# Designing a minibinder against a Blumeria YggU family protein

The binder covers a surface made of the target's N-terminal loop and the face of a neighboring β-sheet, where hydrophobic side chains lie among lysines and arginines. The target is a YggU family protein from Blumeria, and the binder has 74 residues.

Target sequence: MFTTPYRKISAIKYIGNRILLQCQIKTGVAMVRSGIISVSDDQVKIGVIAQPRDSEANSEVCRVLSELFKCPMSDVEIVRGHKSRVKRLAIMQIGVKWGDNVEKITTEIRNKLEQAVNK

Starting binder: MSDLERVHDALAERFRKKFPGNPLEFVIANEEKDKVSLEVEVDKGYYKLLFYVDIRKNKKGKWELVPDSDIEQI

The predicted pose of the binder on its target:
């Protein structure tokens, strides 16, 4: 597509006192498969029970993350991709507990997501 | 130069003019047949600005210059 290759987005980015996640949403999964499906370098795959084009899919995604990070739903926002399977999520104020070290914050977030896989 | 690269170069120059002297990074967020989504990071030193940009192909197969409505600060 481009003659000069760009790097792909990182699945997890800490910026401006918020964590940004690049998520791919798989809808219509069975309850036992809902939640964090996988974590890669450029995306977090999340399964939700809601069907495609169901208004509940966005709320379910936010609830999965709210419960995982033990934060209020109001701290989780879809900043891009409301009607897409590829969504950019923001989680506010989650890094305050780990101070100012961006790499430590990013590592702790990745660990938490990976520990949640298949749960 | 490909048509997509021409559109990207115009977009990059627009960011350089708006943020002179600030380092810029363009990252591919998503690629589809008729749409490329980019995340643009502007380094202001003490803080960073983040933009999400969609570059779209029209029905004639030509990549279009990016309208303001397809640029969003996030």
């Amino acid at each position: 597509m481009f003659t000069t290759p760009y790097r792909k987005i990182s699945a997890i980015k800490y910026i401006g006192n918020r964590i940004l996640l690049q998520c791919q949403i798989k809808t219509g999964v069975a309850m036992v498969r809902s939640g964090i499906i996988s974590v890669s370098d450029d995306q977090v795959k999340i399964g939700v029970i809601a069907q495609p084009r169901d208004s509940e899919a966005n709320s379910e995604v936010c609830r999965v993350l709210s419960e995982l990070f033990k934060c209020p739903m109001s701290d989780v926002e879809i900043v891009r991709g409301h009607k897409s399977r590829v969504k950019r999520l923001a989680i506010m104020q989650i890094g305050v507990k780990w101070g100012d070290n961006v790499e430590k914050i990013t590592t702790e977030i990745r660990n938490k997501l990976e520990q949640a896989v298949n749960k | 130069m490909s048509d997509l690269e021409r559109v990207h170069d115009a977009l990059a120059e627009r960011f350089r003019k708006k943020f002179p002297g600030n380092p810029l990074e363009f990252v591919i967020a998503n690629e589809e047949k008729d749409k490329v989504s980019l995340e643009v990071e502007v380094d202001k030193g003490y803080y960073k600005l983040l933009f999400y940009v969609d570059i779209r192909k029209n029905k004639k197969g030509k990549w279009e210059l990016v309208p303001d409505s397809d640029i969003e600060q996030i």

All structures and binding effects here are computed, and none is measured. Each design modifies the parent, the best design so far, and is compared with it.

## M1Q + S69K

M1Q + S69K leaves predicted binding about the same. Both are binder loop positions with no steady target contact before or after, so the starting design remains the parent.

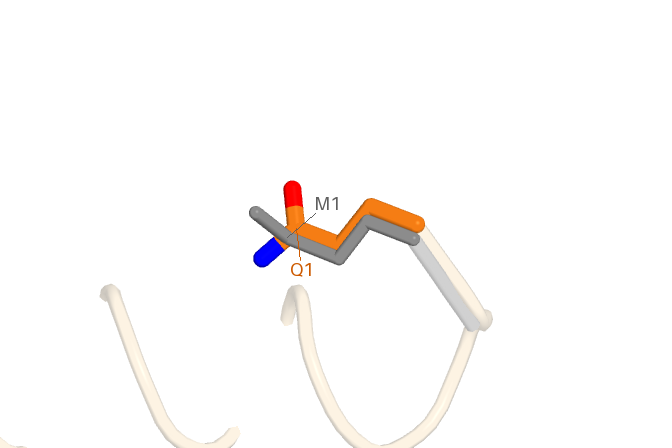
M1Q, with no target residue near enough to draw; close-ups show old side chains in gray, new ones in orange and target residues in blue. These views use one predicted model apiece and draw its polar contacts as dashes; the discussion ignores those that don't recur across predictions.

## H8W + V27D + D43N

H8W + V27D + D43N is predicted to boost binding and becomes the parent. On the binder's first strand, D27 gives up valine's packing on target R7 and K8, keeps target I9 and forms a salt bridge with target K13. In the helix, W8 still packs on target F2 and Y6, but its hydrogen bond moves from Y6 to the target's T4 backbone. N43 makes no steady contact. The new charge pair plausibly helps, though no change is tested alone.

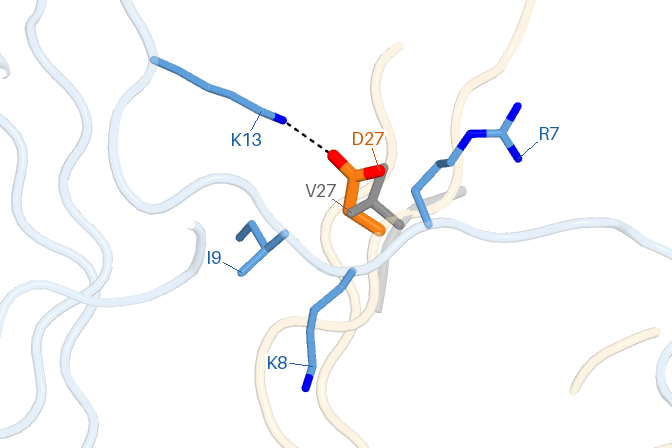
V27D beside target R7, K8, I9 and K13.

## E25R + E41R + L50I

By the model, E25R + E41R + L50I is far less likely to bind. It has no reliable pose, so only the parent offers clues: binder E41 pairs with target K13, L50 packs on target I15, and E25 grazes target R7. Two new arginines may be repelled by this basic patch, and isoleucine may fit poorly.

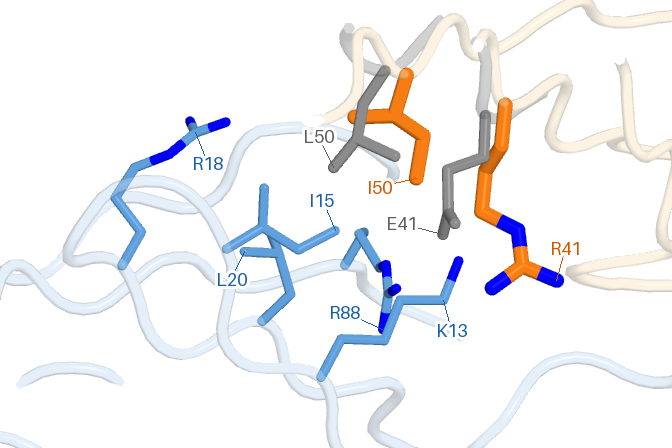
L50I and E41R laid onto the parent's pose, with target K13, I15, R18, L20 and R88.

## E5D + E41Q + L50F

E5D + E41Q + L50F is predicted to diminish binding sharply, and the model cannot place it confidently. The changes shorten a helix residue touching target M1 and F2, remove the charge that pairs with target K13, and enlarge the side chain against target I15. Their separate effects are unknown.

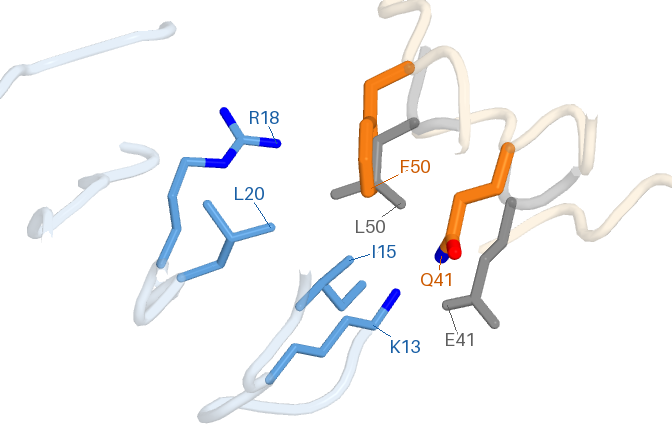
L50F and E41Q near target K13, I15, R18 and L20.

## A29I + E41I

With A29I + E41I, the model finds binding more likely, and both changes carry forward. Binder I29 keeps alanine's contact with target I9 and backbone hydrogen bond to target Q22, while reaching target R80 and R88, whose long stems offer nonpolar surface. On the second strand, I41 trades the salt bridge with target K13 for packing on target I15. That bridge is evidently dispensable here, casting more suspicion on position 50 in the preceding designs.

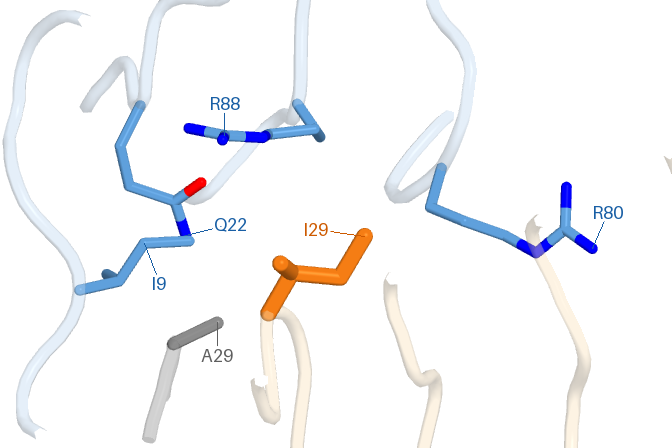
A29I among target I9, Q22, R80 and R88.

## M1Q + Y52I + E72K

Predicted binding falls steeply with M1Q + Y52I + E72K. The binder's loop residue 72 loses its salt bridge to target R80, although it also escapes the like charge of target E77. On the third strand, I52 still touches target V79 and adds R80, so its contacts reveal no obvious defect. Binder Q1 only brushes the target.

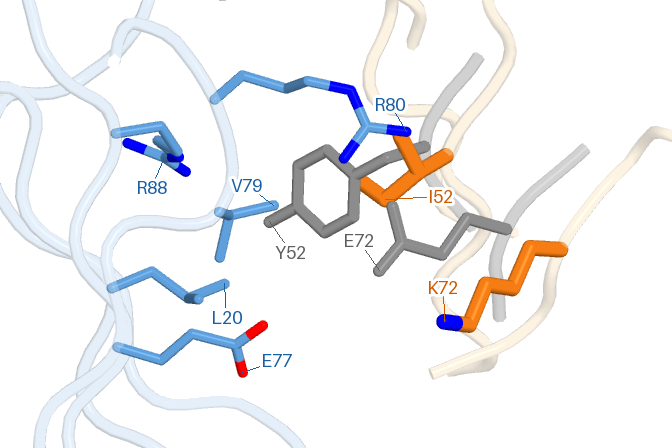
Y52I and E72K with target L20, E77, V79, R80 and R88.

## E39R + L50I

E39R + L50I is much less likely to bind in the model, which finds no dependable pose. Parent E39 bridges target K13 and R88, so arginine would put a positive charge between two others. L50, now against target L20, is also replaced, as in both earlier designs that lacked a pose.

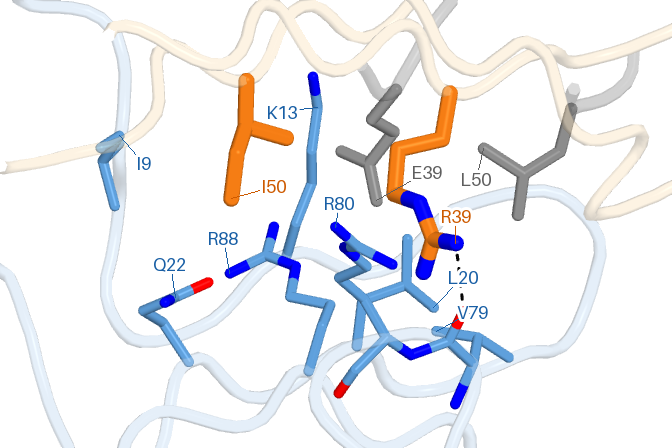
E39R and L50I with target I9, K13, L20, Q22, V79, R80 and R88.

## R16K + F26L

R16K + F26L has little predicted effect on binding, and the parent stays. Binder R16 loses a hydrogen bond to target T4, and F26 loses its packing there, suggesting that these contacts contribute little.

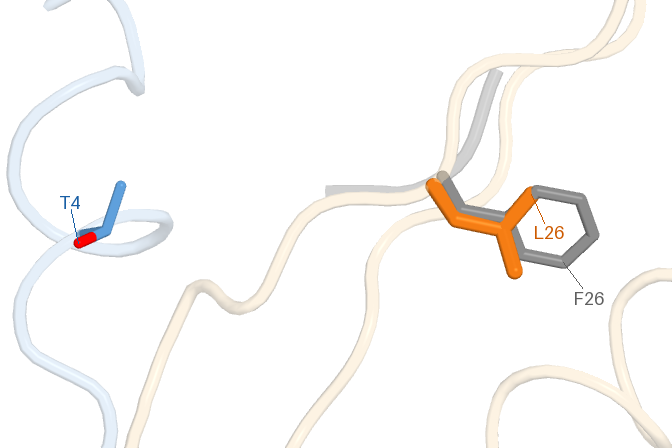
F26L near target T4.

## L4M + Y52W

The model expects L4M + Y52W to diminish binding. Binder residue 4 hardly reaches target F2 in either form, and W52 packs on target V79 as tyrosine does. The helix loses contacts with target M1 and T3, but similar losses were harmless with R16K + F26L, so the cause is unclear.

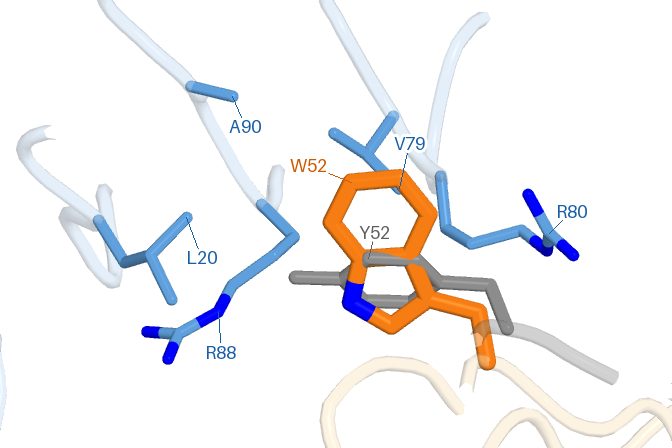
Y52W with target L20, V79, R80, R88 and A90.

## W8L + I29L

W8L + I29L is predicted to boost binding, making it the new parent. Binder L8 leaves target F2 and T4 for target Y6, packing on it and forming a backbone hydrogen bond. Binder A12 and F26 also gain contact with Y6. L29 retains isoleucine's contacts and adds packing on target Q22. The smaller helix residue may let the target's loop settle closer, but either leucine could account for the gain.

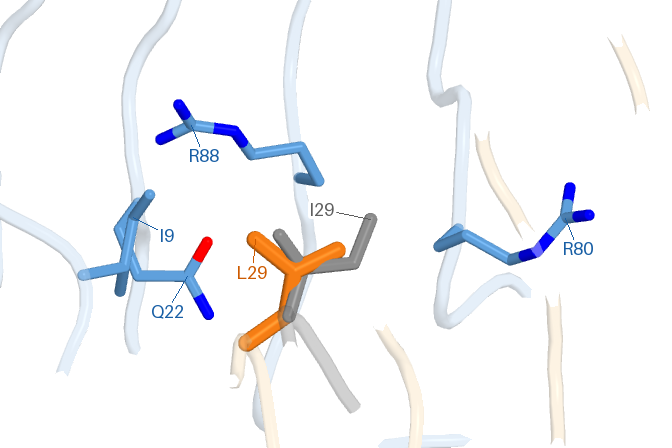
I29L among target I9, Q22, R80 and R88.

## L8W + Y52I

For L8W + Y52I, the prediction is a large loss of binding. Tryptophan returns to target F2 and T4, and binder A12 and F26 come away from target Y6. In this parent, Y52 packs on target V79, R80 and R88 and makes a backbone hydrogen bond with R80; isoleucine loses that bond and the R88 contact.

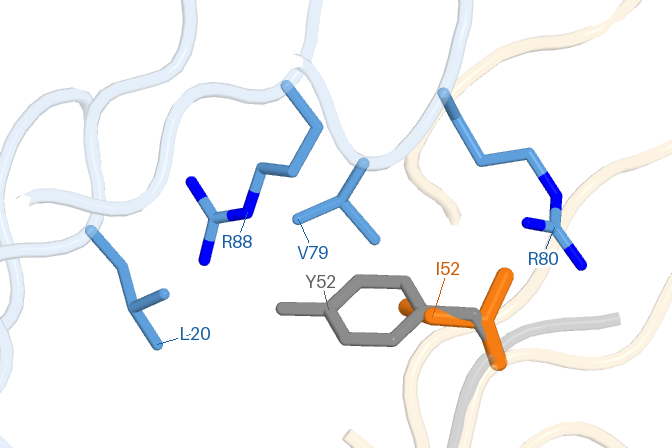
Y52I with target L20, V79, R80 and R88.

## L29I + Y46N + Y52I

L29I + Y46N + Y52I also comes out far less likely to bind in the model. Binder I29 stops packing on target Q22, residue 46 stays out of contact, and I52 sheds the same interactions as before. Y52I has now accompanied steep drops with varied partners, suggesting that a short, branched side chain cannot replace this ring.

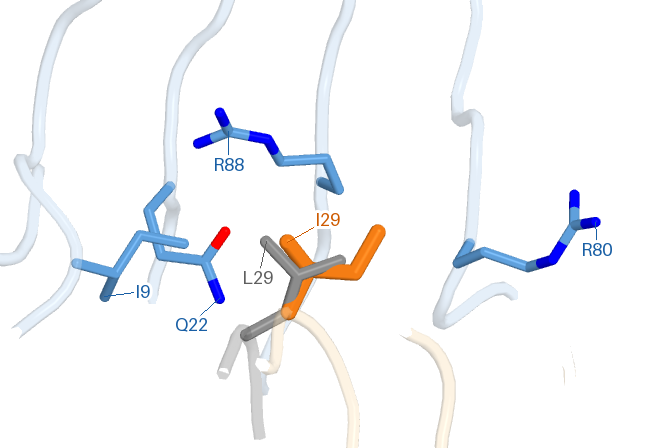
L29I among target I9, Q22, R80 and R88.

## L8W + K48V

L8W + K48V greatly diminishes predicted binding. W8 again displaces the contacts of binder A12 and F26 with target Y6. On the third strand, valine touches target I15 just as lysine does. The loop rearrangement is the visible difference, though a cost from K48V cannot be excluded.

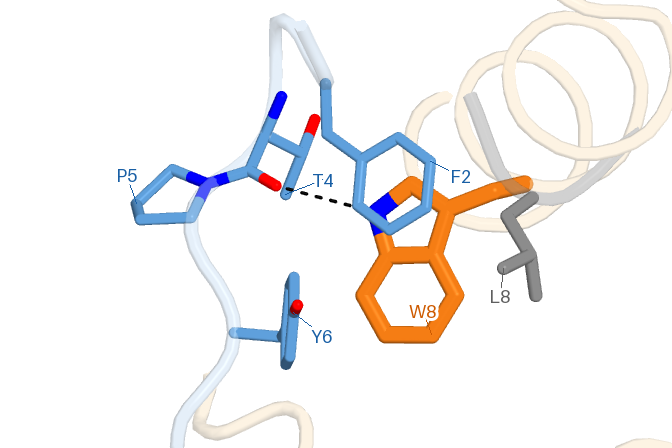
L8W beside target F2, T4, P5 and Y6.

## M1W + A12M + K48Y

Binding is less likely with M1W + A12M + K48Y, according to the model. In the helix, M12 reaches target F2 instead of P5 and Y6, and binder F26 loses its backbone hydrogen bond with target R7. Alanine may leave room that the loop needs. Binder W1 makes no steady contact, and Y48 stays on target I15.

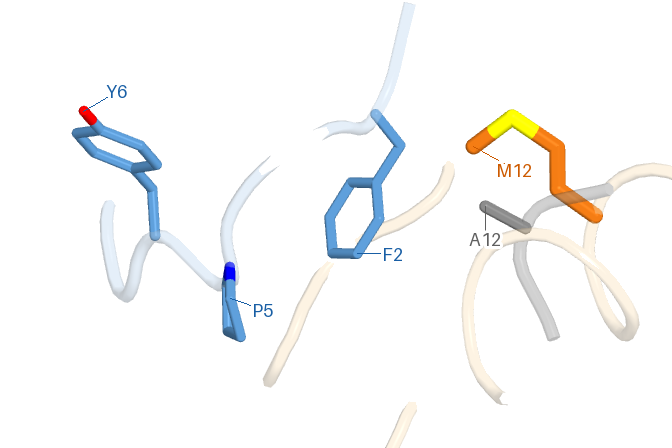
A12M with target F2, P5 and Y6.

## L8Y + E72K

L8Y + E72K is predicted to diminish binding. Binder Y8 keeps leucine's interactions with target Y6 and adds F2, but A12 loses Y6 and F26 loses target P5. Binder K72 swaps the salt bridge with target R80 for one with target E77 and touches target V79. These new contacts apparently do not repay the losses.

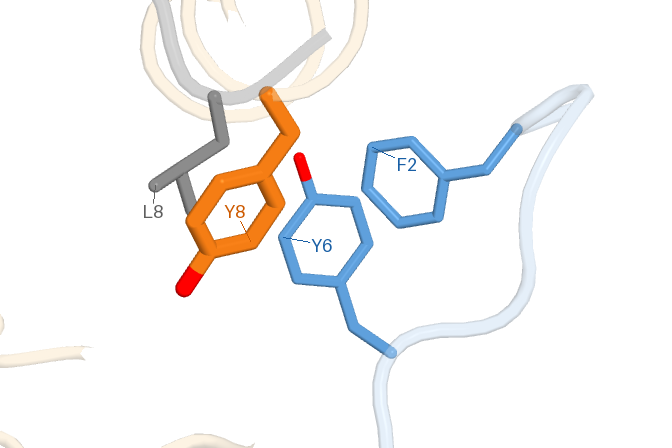
L8Y beside target F2 and Y6.

## L8V + D27W + D54K

The model rates L8V + D27W + D54K far less likely to bind. Binder W27 packs along target R7, K8 and I9 but forfeits the salt bridge to target K13, while K54, on the third strand, loses the one to target R80. V8 touches target Y6 without the backbone hydrogen bond. Removing acids from a basic interface is a plausible cause, though not an isolated one.

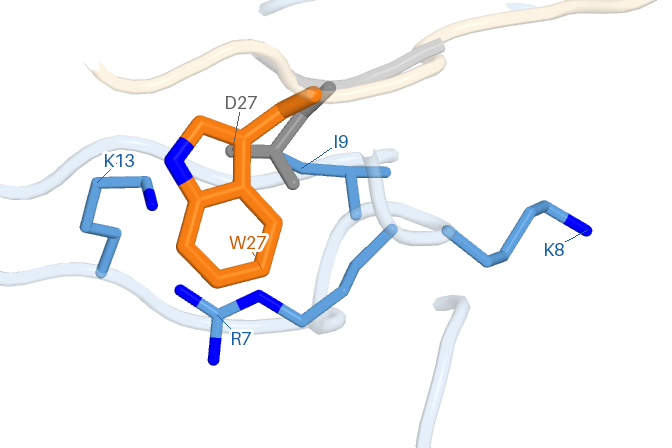
D27W beside target R7, K8, I9 and K13.

## What this target wants from a binder

The best design is the one produced by W8L + I29L. It differs from the start by H8L + V27D + A29L + E41I + D43N and is predicted to bind far better, with a confidently modelled interface.

Final binder: MSDLERVLDALAERFRKKFPGNPLEFDILNEEKDKVSLEVIVNKGYYKLLFYVDIRKNKKGKWELVPDSDIEQI

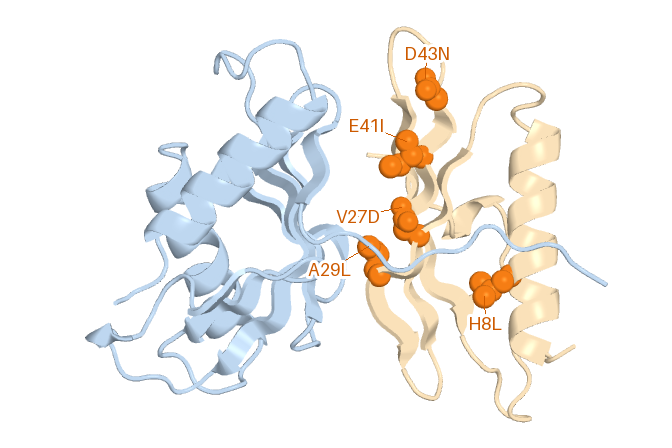
The final complex, with the target in pale blue, the binder in pale orange and side chains that differ from the start as orange spheres.

The predictions favor a binder strand whose F26 and I28 pair with the target's backbone at R7 and I9, while a mid-sized L8, a small A12 and the ring of F26 gather around target Y6. On the sheet, they favor hydrophobic binder residues: L29 against target I9, Q22 and the arginine stems, I41 on target I15, L50 on target L20, and Y52 across target V79, R80 and R88. Acids complete the interface, with binder D27 and E39 facing target K13, E39 also reaching R88, and binder D54 and E72 facing target R80.

Because changes came in groups, these preferences are inferences. The predictions argue against replacing binder L50 or Y52, adding bulk at positions 8 and 12 of the final helix, and turning the interface acids into lysine or arginine.